# Side-chain changes in a minibinder against the putative DNA-invertase bin3

The target was the putative transposon Tn552 DNA-invertase bin3 from Lachnospiraceae, or possibly one domain of it. The site combined strands, helices and loops, with nonpolar side chains lying among charged ones.

Target sequence: MSKTYGYARVSSKEQHLDRQILRLQEYVEKDQIIVDKQSGATLERPGYQALKGQLGLRAGDVLYICSLDRLSRNKNDLKNEIRWFQEHDVRLMILDLPTSMIQVPKGQEWIIQMVENILIEVLASIAENERNTTRQRQRGNRSRPDER

Starting minibinder, 73 residues: EIRPKQYLDENGDYLNPVFYDEDKKIFYDIYGKELKSDKDENGDVVSIYYPQGTKVTFYYKNGEIDKYKAEKQ

All structures and binding outcomes were computational predictions, not measured by experiment. Each trial altered the current lead, meaning the best design up to that point. Residues below belong to the binder unless assigned to the target.

## Trial 1: tyrosine in place of Arg3, asparagine in place of Lys5, valine in place of Phe19

Arg3 formed salt bridges with target Glu29 and Asp31, Lys5 had no steady partner, and Phe19 rested on target Ala50, Leu55 and Gly56. With all three replaced, the modelled interaction became far weaker. The variant could not be placed reliably on the target, so no single change could be blamed.

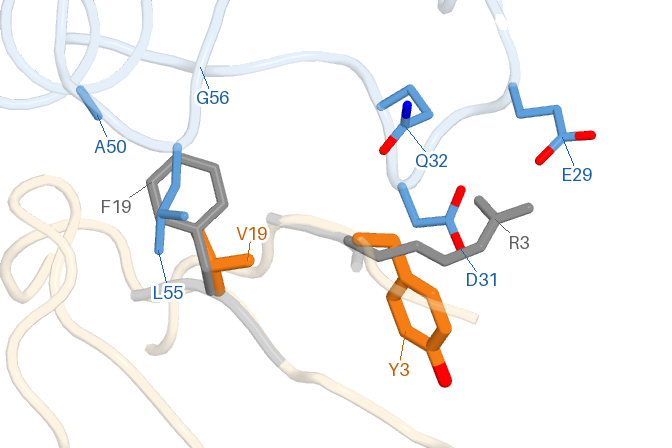
Tyr3 and Val19 (orange) overlaid on the earlier pose, with the old side chains in gray and target residues, including Asp31 and Leu55, in blue. Here and below, any dashes link polar atoms that lie close in one sampled model; the description keeps to bonds found in a majority of the models.

## Trial 2: glycine in place of Pro4, aspartate in place of Tyr14, histidine in place of Tyr31

Pro4 lay against target Tyr5, Gln32 and Ile34, Tyr14 met target Val35, and Tyr31 only grazed the surface. This combination was expected to be a far weaker binder. The pose shifted, and Gly4 made backbone hydrogen bonds to target Tyr5 and Gln32. Glycine's lack of a side chain for packing may have contributed.

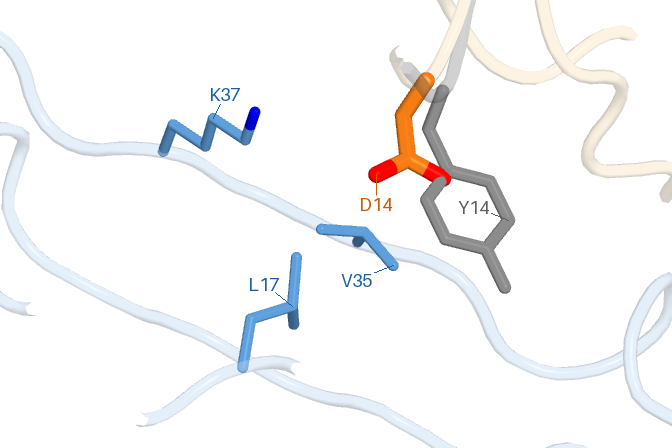
Aspartate in place of Tyr14 near target Leu17, Val35 and Lys37, with the old binder overlaid on the new pose.

## Trial 3: methionine in place of Pro4

The proline touching target Tyr5, Gln32 and Ile34 was now changed alone. The modelled interaction grew stronger, and the variant became the current lead. In a shifted pose, Met4 made a backbone hydrogen bond to target Tyr5 and nestled among target Tyr5, Ile34, Gly47, Ala50 and Leu51, while Lys5 and Gln6 engaged target Asp31. The glycine variant had gained similar polar contacts, so methionine's long nonpolar side chain was the likelier source of the benefit.

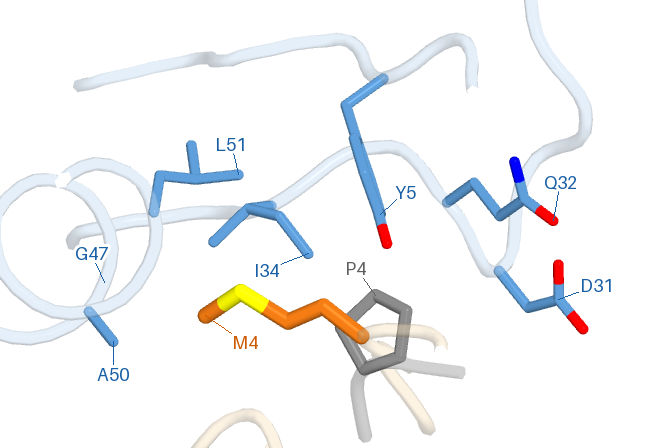
Methionine in place of Pro4 among target Tyr5, Ile34, Ala50 and Leu51.

## Trial 4: glutamine in place of Lys5

Lys5 now formed a salt bridge with target Asp31. Exchanging it for glutamine made the modelled interaction far weaker. Gln5 found no lasting partner, and Gln6 lost its backbone hydrogen bond to target Asp31, suggesting that the charge pair had anchored this stretch of chain.

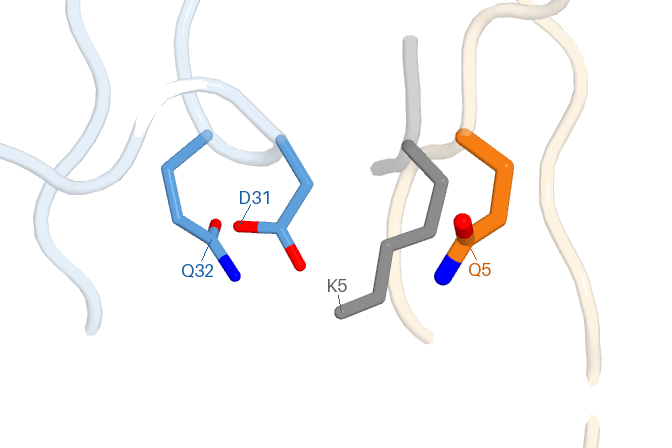
Glutamine in place of Lys5 beside target Asp31 and Gln32.

## Trial 5: leucine in place of Phe19

The Phe19 ring covered target Ala50 and Leu55. With leucine there, the design was expected to be a weaker binder. Leu19 reached only target Leu55, and Met4 lost touch with target Gly47. Leucine's particular shape may have fitted this nonpolar patch less well.

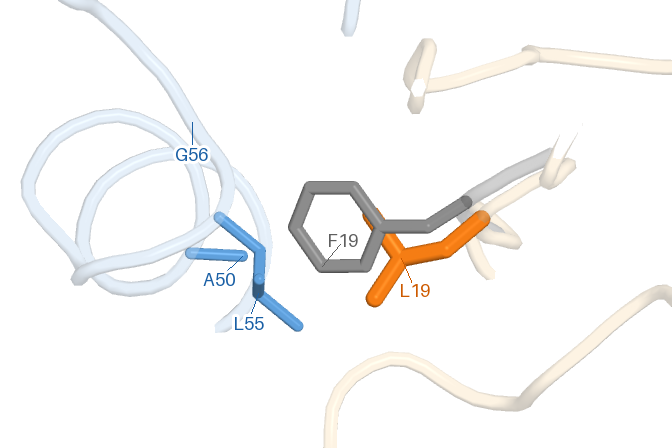
Leucine in place of Phe19 near target Ala50, Leu55 and Gly56.

## Trial 6: isoleucine in place of Phe19

The same ring on target Ala50 and Leu55 next gave way to isoleucine. The modelled interaction was essentially unchanged, and phenylalanine stayed. Ile19 also reached only target Leu55, so the contacts did not explain why it fared better than leucine.

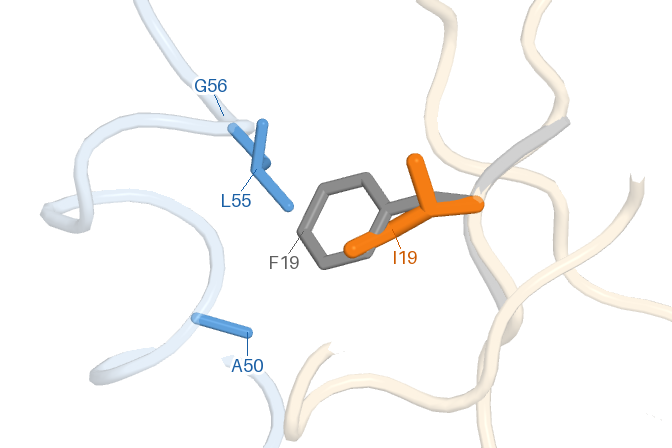
Isoleucine in place of Phe19 near target Ala50, Leu55 and Gly56.

## Trial 7: phenylalanine in place of Ile30

Ile30, in a loop, leaned on the target helix at Pro46 and Ala50. A weaker modelled interaction followed its replacement. Phe30 kept both partners, but Gln6 lost its backbone bond to target Asp31, so the added bulk may have disturbed the fit elsewhere.

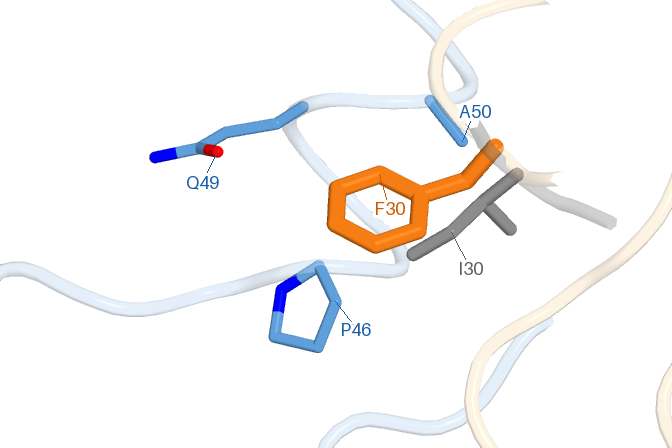
Phenylalanine in place of Ile30 beside target Pro46, Gln49 and Ala50.

## Trial 8: leucine in place of Arg3

In the current lead, Arg3 lay against target Lys3 without its original salt bridges. The leucine variant was expected to be a stronger binder and was carried forward. Leu3 preserved the contact, while Lys5 settled against target Asp31 and Gln32, hydrogen bonding to the latter. Removing a positive charge beside the target's lysine plausibly helped.

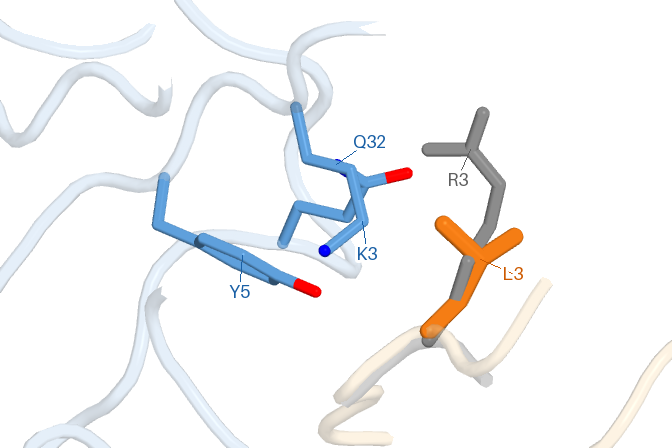
Leucine in place of Arg3 near target Lys3, Tyr5 and Gln32.

## Trial 9: arginine in place of Gln6

Gln6 hydrogen bonded to the target backbone at Asp31 and Val35 and lay along target Ile34 and Val35. The modelled interaction became far weaker with arginine. Arg6 gained a salt bridge to target Asp36, but the bond to target Asp31 disappeared, as did packing by Lys5 and Tyr7. The longer side chain probably unseated its neighbours.

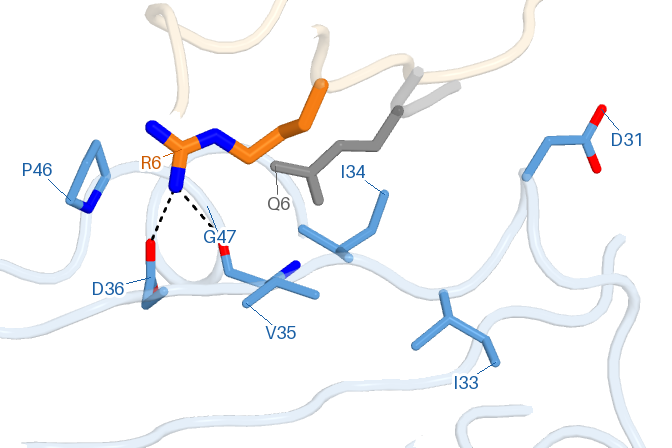
Arginine in place of Gln6 near target Asp31, Ile34, Val35 and Asp36.

## Trial 10: glutamine in place of Tyr7

The loop residue Tyr7 rested on target Asp31. Glutamine left the modelled interaction about as strong as before and was not adopted. Gln7 made no steady contact, and Lys5 lost its hydrogen bond to target Gln32. Those contacts were perhaps dispensable, or offset by new packing from Gln6.

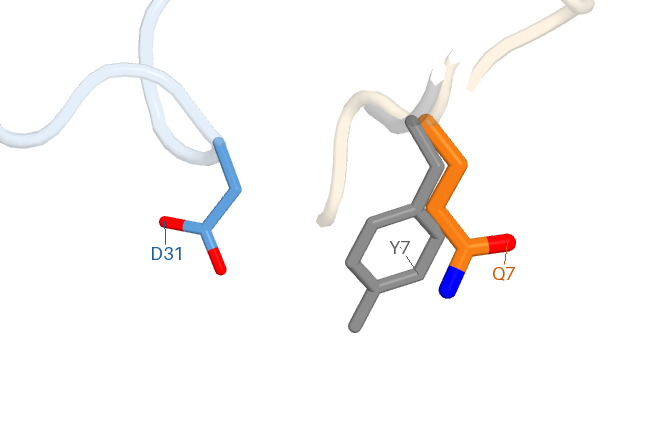
Glutamine in place of Tyr7 beside target Asp31.

## Trial 11: tyrosine in place of Phe19, valine in place of Ile30, methionine in place of Gly32

Phe19 contacted target Ala50, Leu55 and Gly56, Ile30 met target Pro46 and Ala50, and Gly32 skimmed target Leu55. A far weaker binder was expected from these changes together. Tyr19 hydrogen bonded to the backbone of target Ala50, Val30 lost target Pro46, and Met32 pressed on target Gln54 and Leu55. Lost packing or crowding could have been responsible.

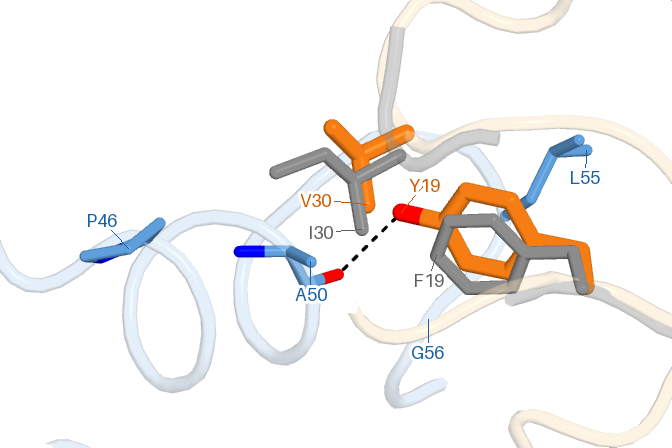
Tyrosine in place of Phe19 and valine in place of Ile30 near target Pro46, Ala50 and Leu55.

## Trial 12: valine in place of Gln6, tryptophan in place of Phe19, tyrosine in place of Gly32

Gln6 bonded to the target backbone at Asp31 and Val35, while Phe19 and, faintly, Gly32 touched target Leu55. The three changes left the modelled interaction far weaker. Trp19 kept phenylalanine's partners and Tyr32 bonded to the backbone of target Gln54, but Val6 lost the bond to target Val35. That loss was a possible cause, inseparable here from the added bulk.

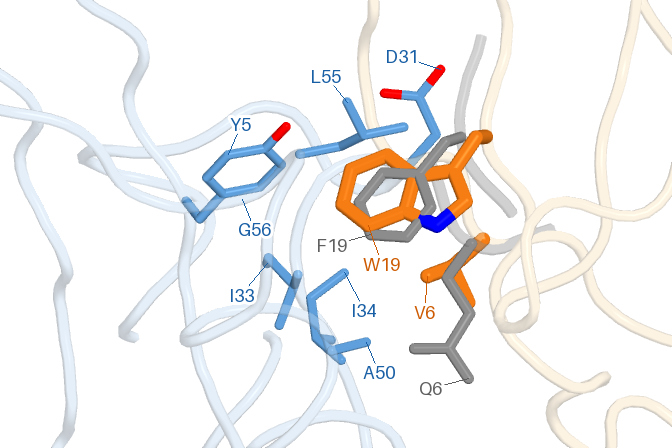
Valine in place of Gln6 and tryptophan in place of Phe19 near target Asp31, Ile34, Ala50 and Leu55.

## Trial 13: glutamate in place of Asp13, aspartate in place of Tyr31, isoleucine in place of Thr54

Asp13 scarcely reached target Lys37, and neither Tyr31 nor Thr54 had a steady target partner. The modelled interaction strengthened, and all three changes entered the current lead. Glu13, longer by one methylene group, formed a salt bridge with target Lys37, whereas the other two positions remained without stable contacts. The bridge was the likeliest explanation, although it was never tested alone.

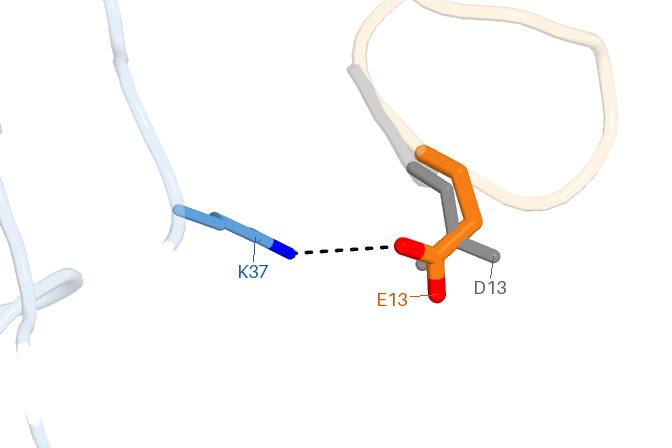
Glutamate in place of Asp13 beside target Lys37.

## Trial 14: leucine in place of Glu1, proline in place of Leu3, asparagine in place of Gly32

Glu1 and Leu3 both lay against target Lys3, and Gly32 brushed target Leu55. The resulting design was expected to bind far more weakly. Asn32 met target Leu55, but Leu1 and Pro3 left target Lys3, and Lys5 lost its salt bridge. Proline, which lacks a backbone amide hydrogen, may have distorted the first strand, though its effect was not isolated.

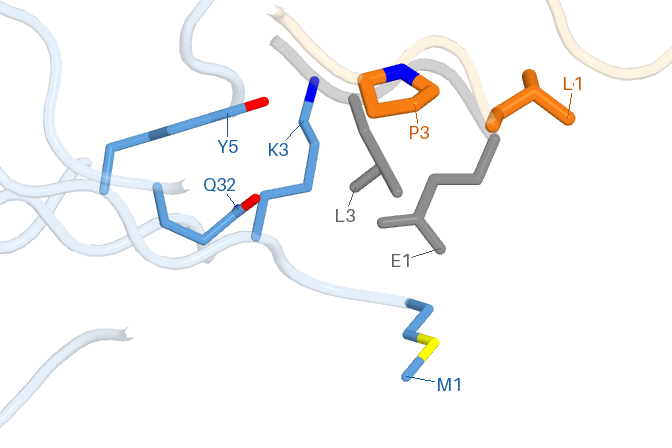
Proline in place of Leu3 and leucine in place of Glu1 near target Met1, Lys3 and Tyr5.

## Trial 15: tyrosine in place of Pro17

From its loop, Pro17 made only glancing contact with target Ile34 and Gly47. The modelled interaction held level with tyrosine, and proline was retained. Tyr17 settled on target Gly47 and Ala50 while Phe19 and Ile30 lost that alanine, so gains and losses may have cancelled.

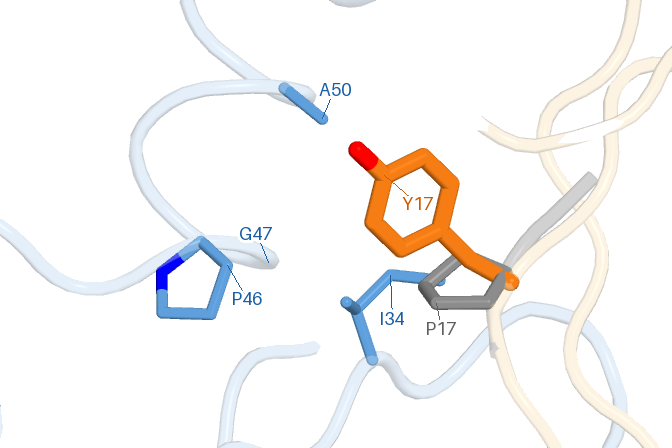
Tyrosine in place of Pro17 near target Ile34, Gly47 and Ala50.

## Trial 16: isoleucine in place of Gln6

Gln6 touched target Ile34 and still bonded to the target backbone at Asp31 and Val35. With isoleucine, a far weaker binder was expected. Ile6 lay against target Asp31, Gln32 and Ile34 but made neither hydrogen bond, and Met4 lost its bond to target Tyr5. Nonpolar contact apparently could not replace these directional interactions.

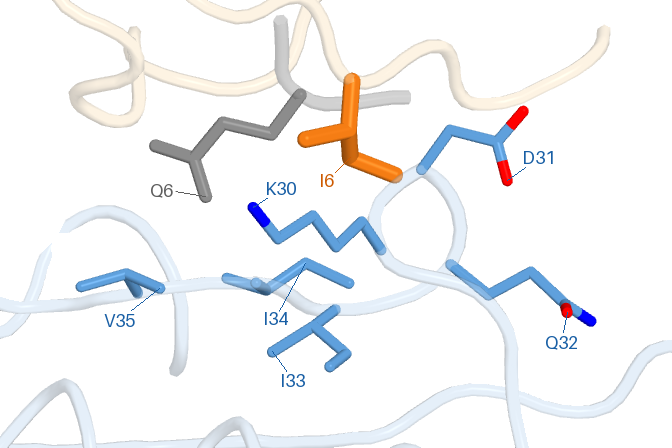
Isoleucine in place of Gln6 near target Asp31, Gln32, Ile34 and Val35.

## Trial 17: glutamate in place of Gln6

The same glutamine, spanning target Asp31, Ile34 and Val35, was exchanged for its acidic counterpart. The modelled interaction was far weaker. Glu6 kept the hydrogen bonds and packing, so lost contacts offered no explanation. The cost may have come from partly burying a negative charge near the target's aspartates.

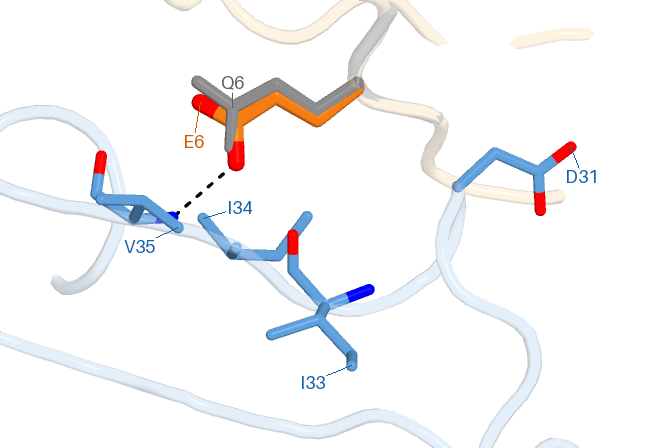
Glutamate in place of Gln6 near target Asp31, Ile34 and Val35.

## Trial 18: alanine in place of Gly32

Gly32 sat in a loop just within reach of target Leu55. Adding alanine's methyl group weakened the modelled interaction. Ala32 made fuller contact with that leucine, which did not account for the result. The loop may have needed a backbone shape that glycine adopts more easily.

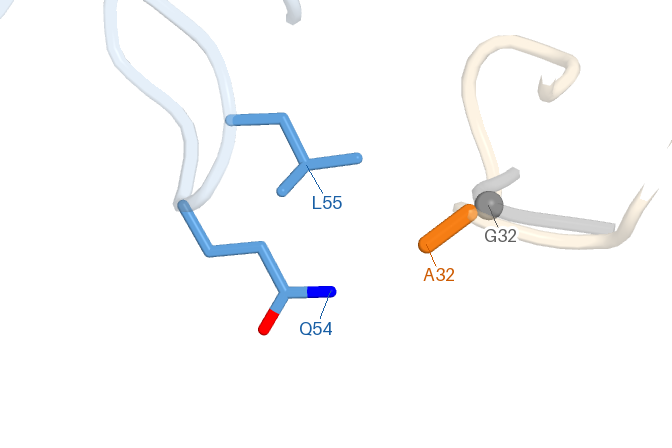
Alanine in place of Gly32 beside target Gln54 and Leu55.

## Trial 19: glutamine in place of Glu1, tyrosine in place of Leu3, lysine in place of Phe19

Glu1 and Leu3 contacted target Lys3, and Phe19 covered target Ala50 and Leu55. The variant was expected to be a far weaker binder. Tyr3 stayed on target Lys3 as Gln1 loosened, and Lys19 traded target Ala50 for a hydrogen bond to the backbone of target Gln54. A charge on the nonpolar patch was one plausible cause among the three changes.

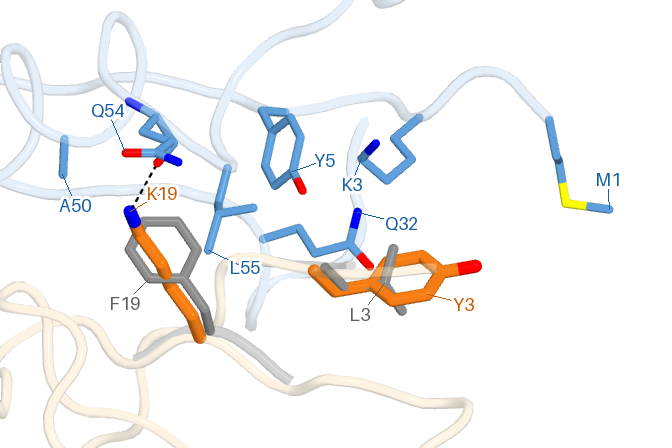
Lysine in place of Phe19 and tyrosine in place of Leu3 near target Lys3, Ala50, Gln54 and Leu55.

## The final design and the target's preferences

The best design came from trial 13 and was expected to be a far stronger binder than the start, with a confidently modelled interface. It carried leucine in place of Arg3, methionine in place of Pro4, glutamate in place of Asp13, aspartate in place of Tyr31 and isoleucine in place of Thr54.

Final sequence: EILMKQYLDENGEYLNPVFYDEDKKIFYDIDGKELKSDKDENGDVVSIYYPQGIKVTFYYKNGEIDKYKAEKQ

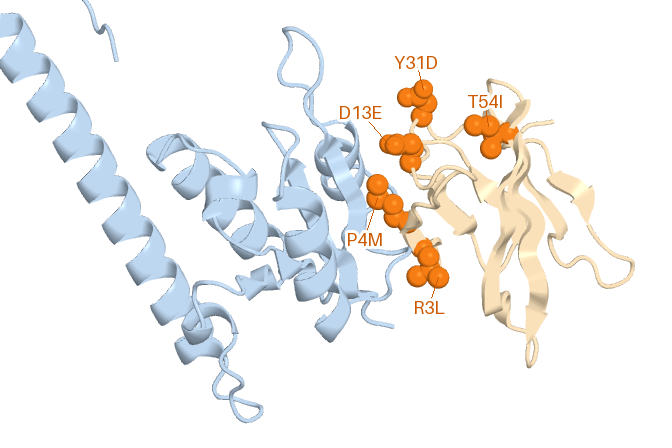
The final complex, with the target pale blue, the binder pale orange and side chains that differ from the start as orange spheres.

The predictions favoured an interface built on the binder's first strand and adjoining loop. They preferred leucine to arginine at position 3 beside target Lys3, a long nonpolar methionine at position 4 among target Tyr5, Ile34 and Leu51, and a positive charge at position 5 for target Asp31. Position 6 called for neutral, hydrogen-bonding glutamine, since arginine, isoleucine and glutamate each made the modelled interaction far weaker.

Over target Pro46, Ala50 and Leu55, the predictions favoured phenylalanine or isoleucine at binder position 19, isoleucine at 30 and glycine at 32. Glutamate at 13, reaching target Lys37, was probably useful, while positions 7 and 17 each tolerated the one alternative tried. The models argued against leucine at 19, extra bulk at 30 or 32, and new contacts gained at the expense of the hydrogen bonds and salt bridge that held positions 4 to 6 against target Tyr5, Asp31 and Val35.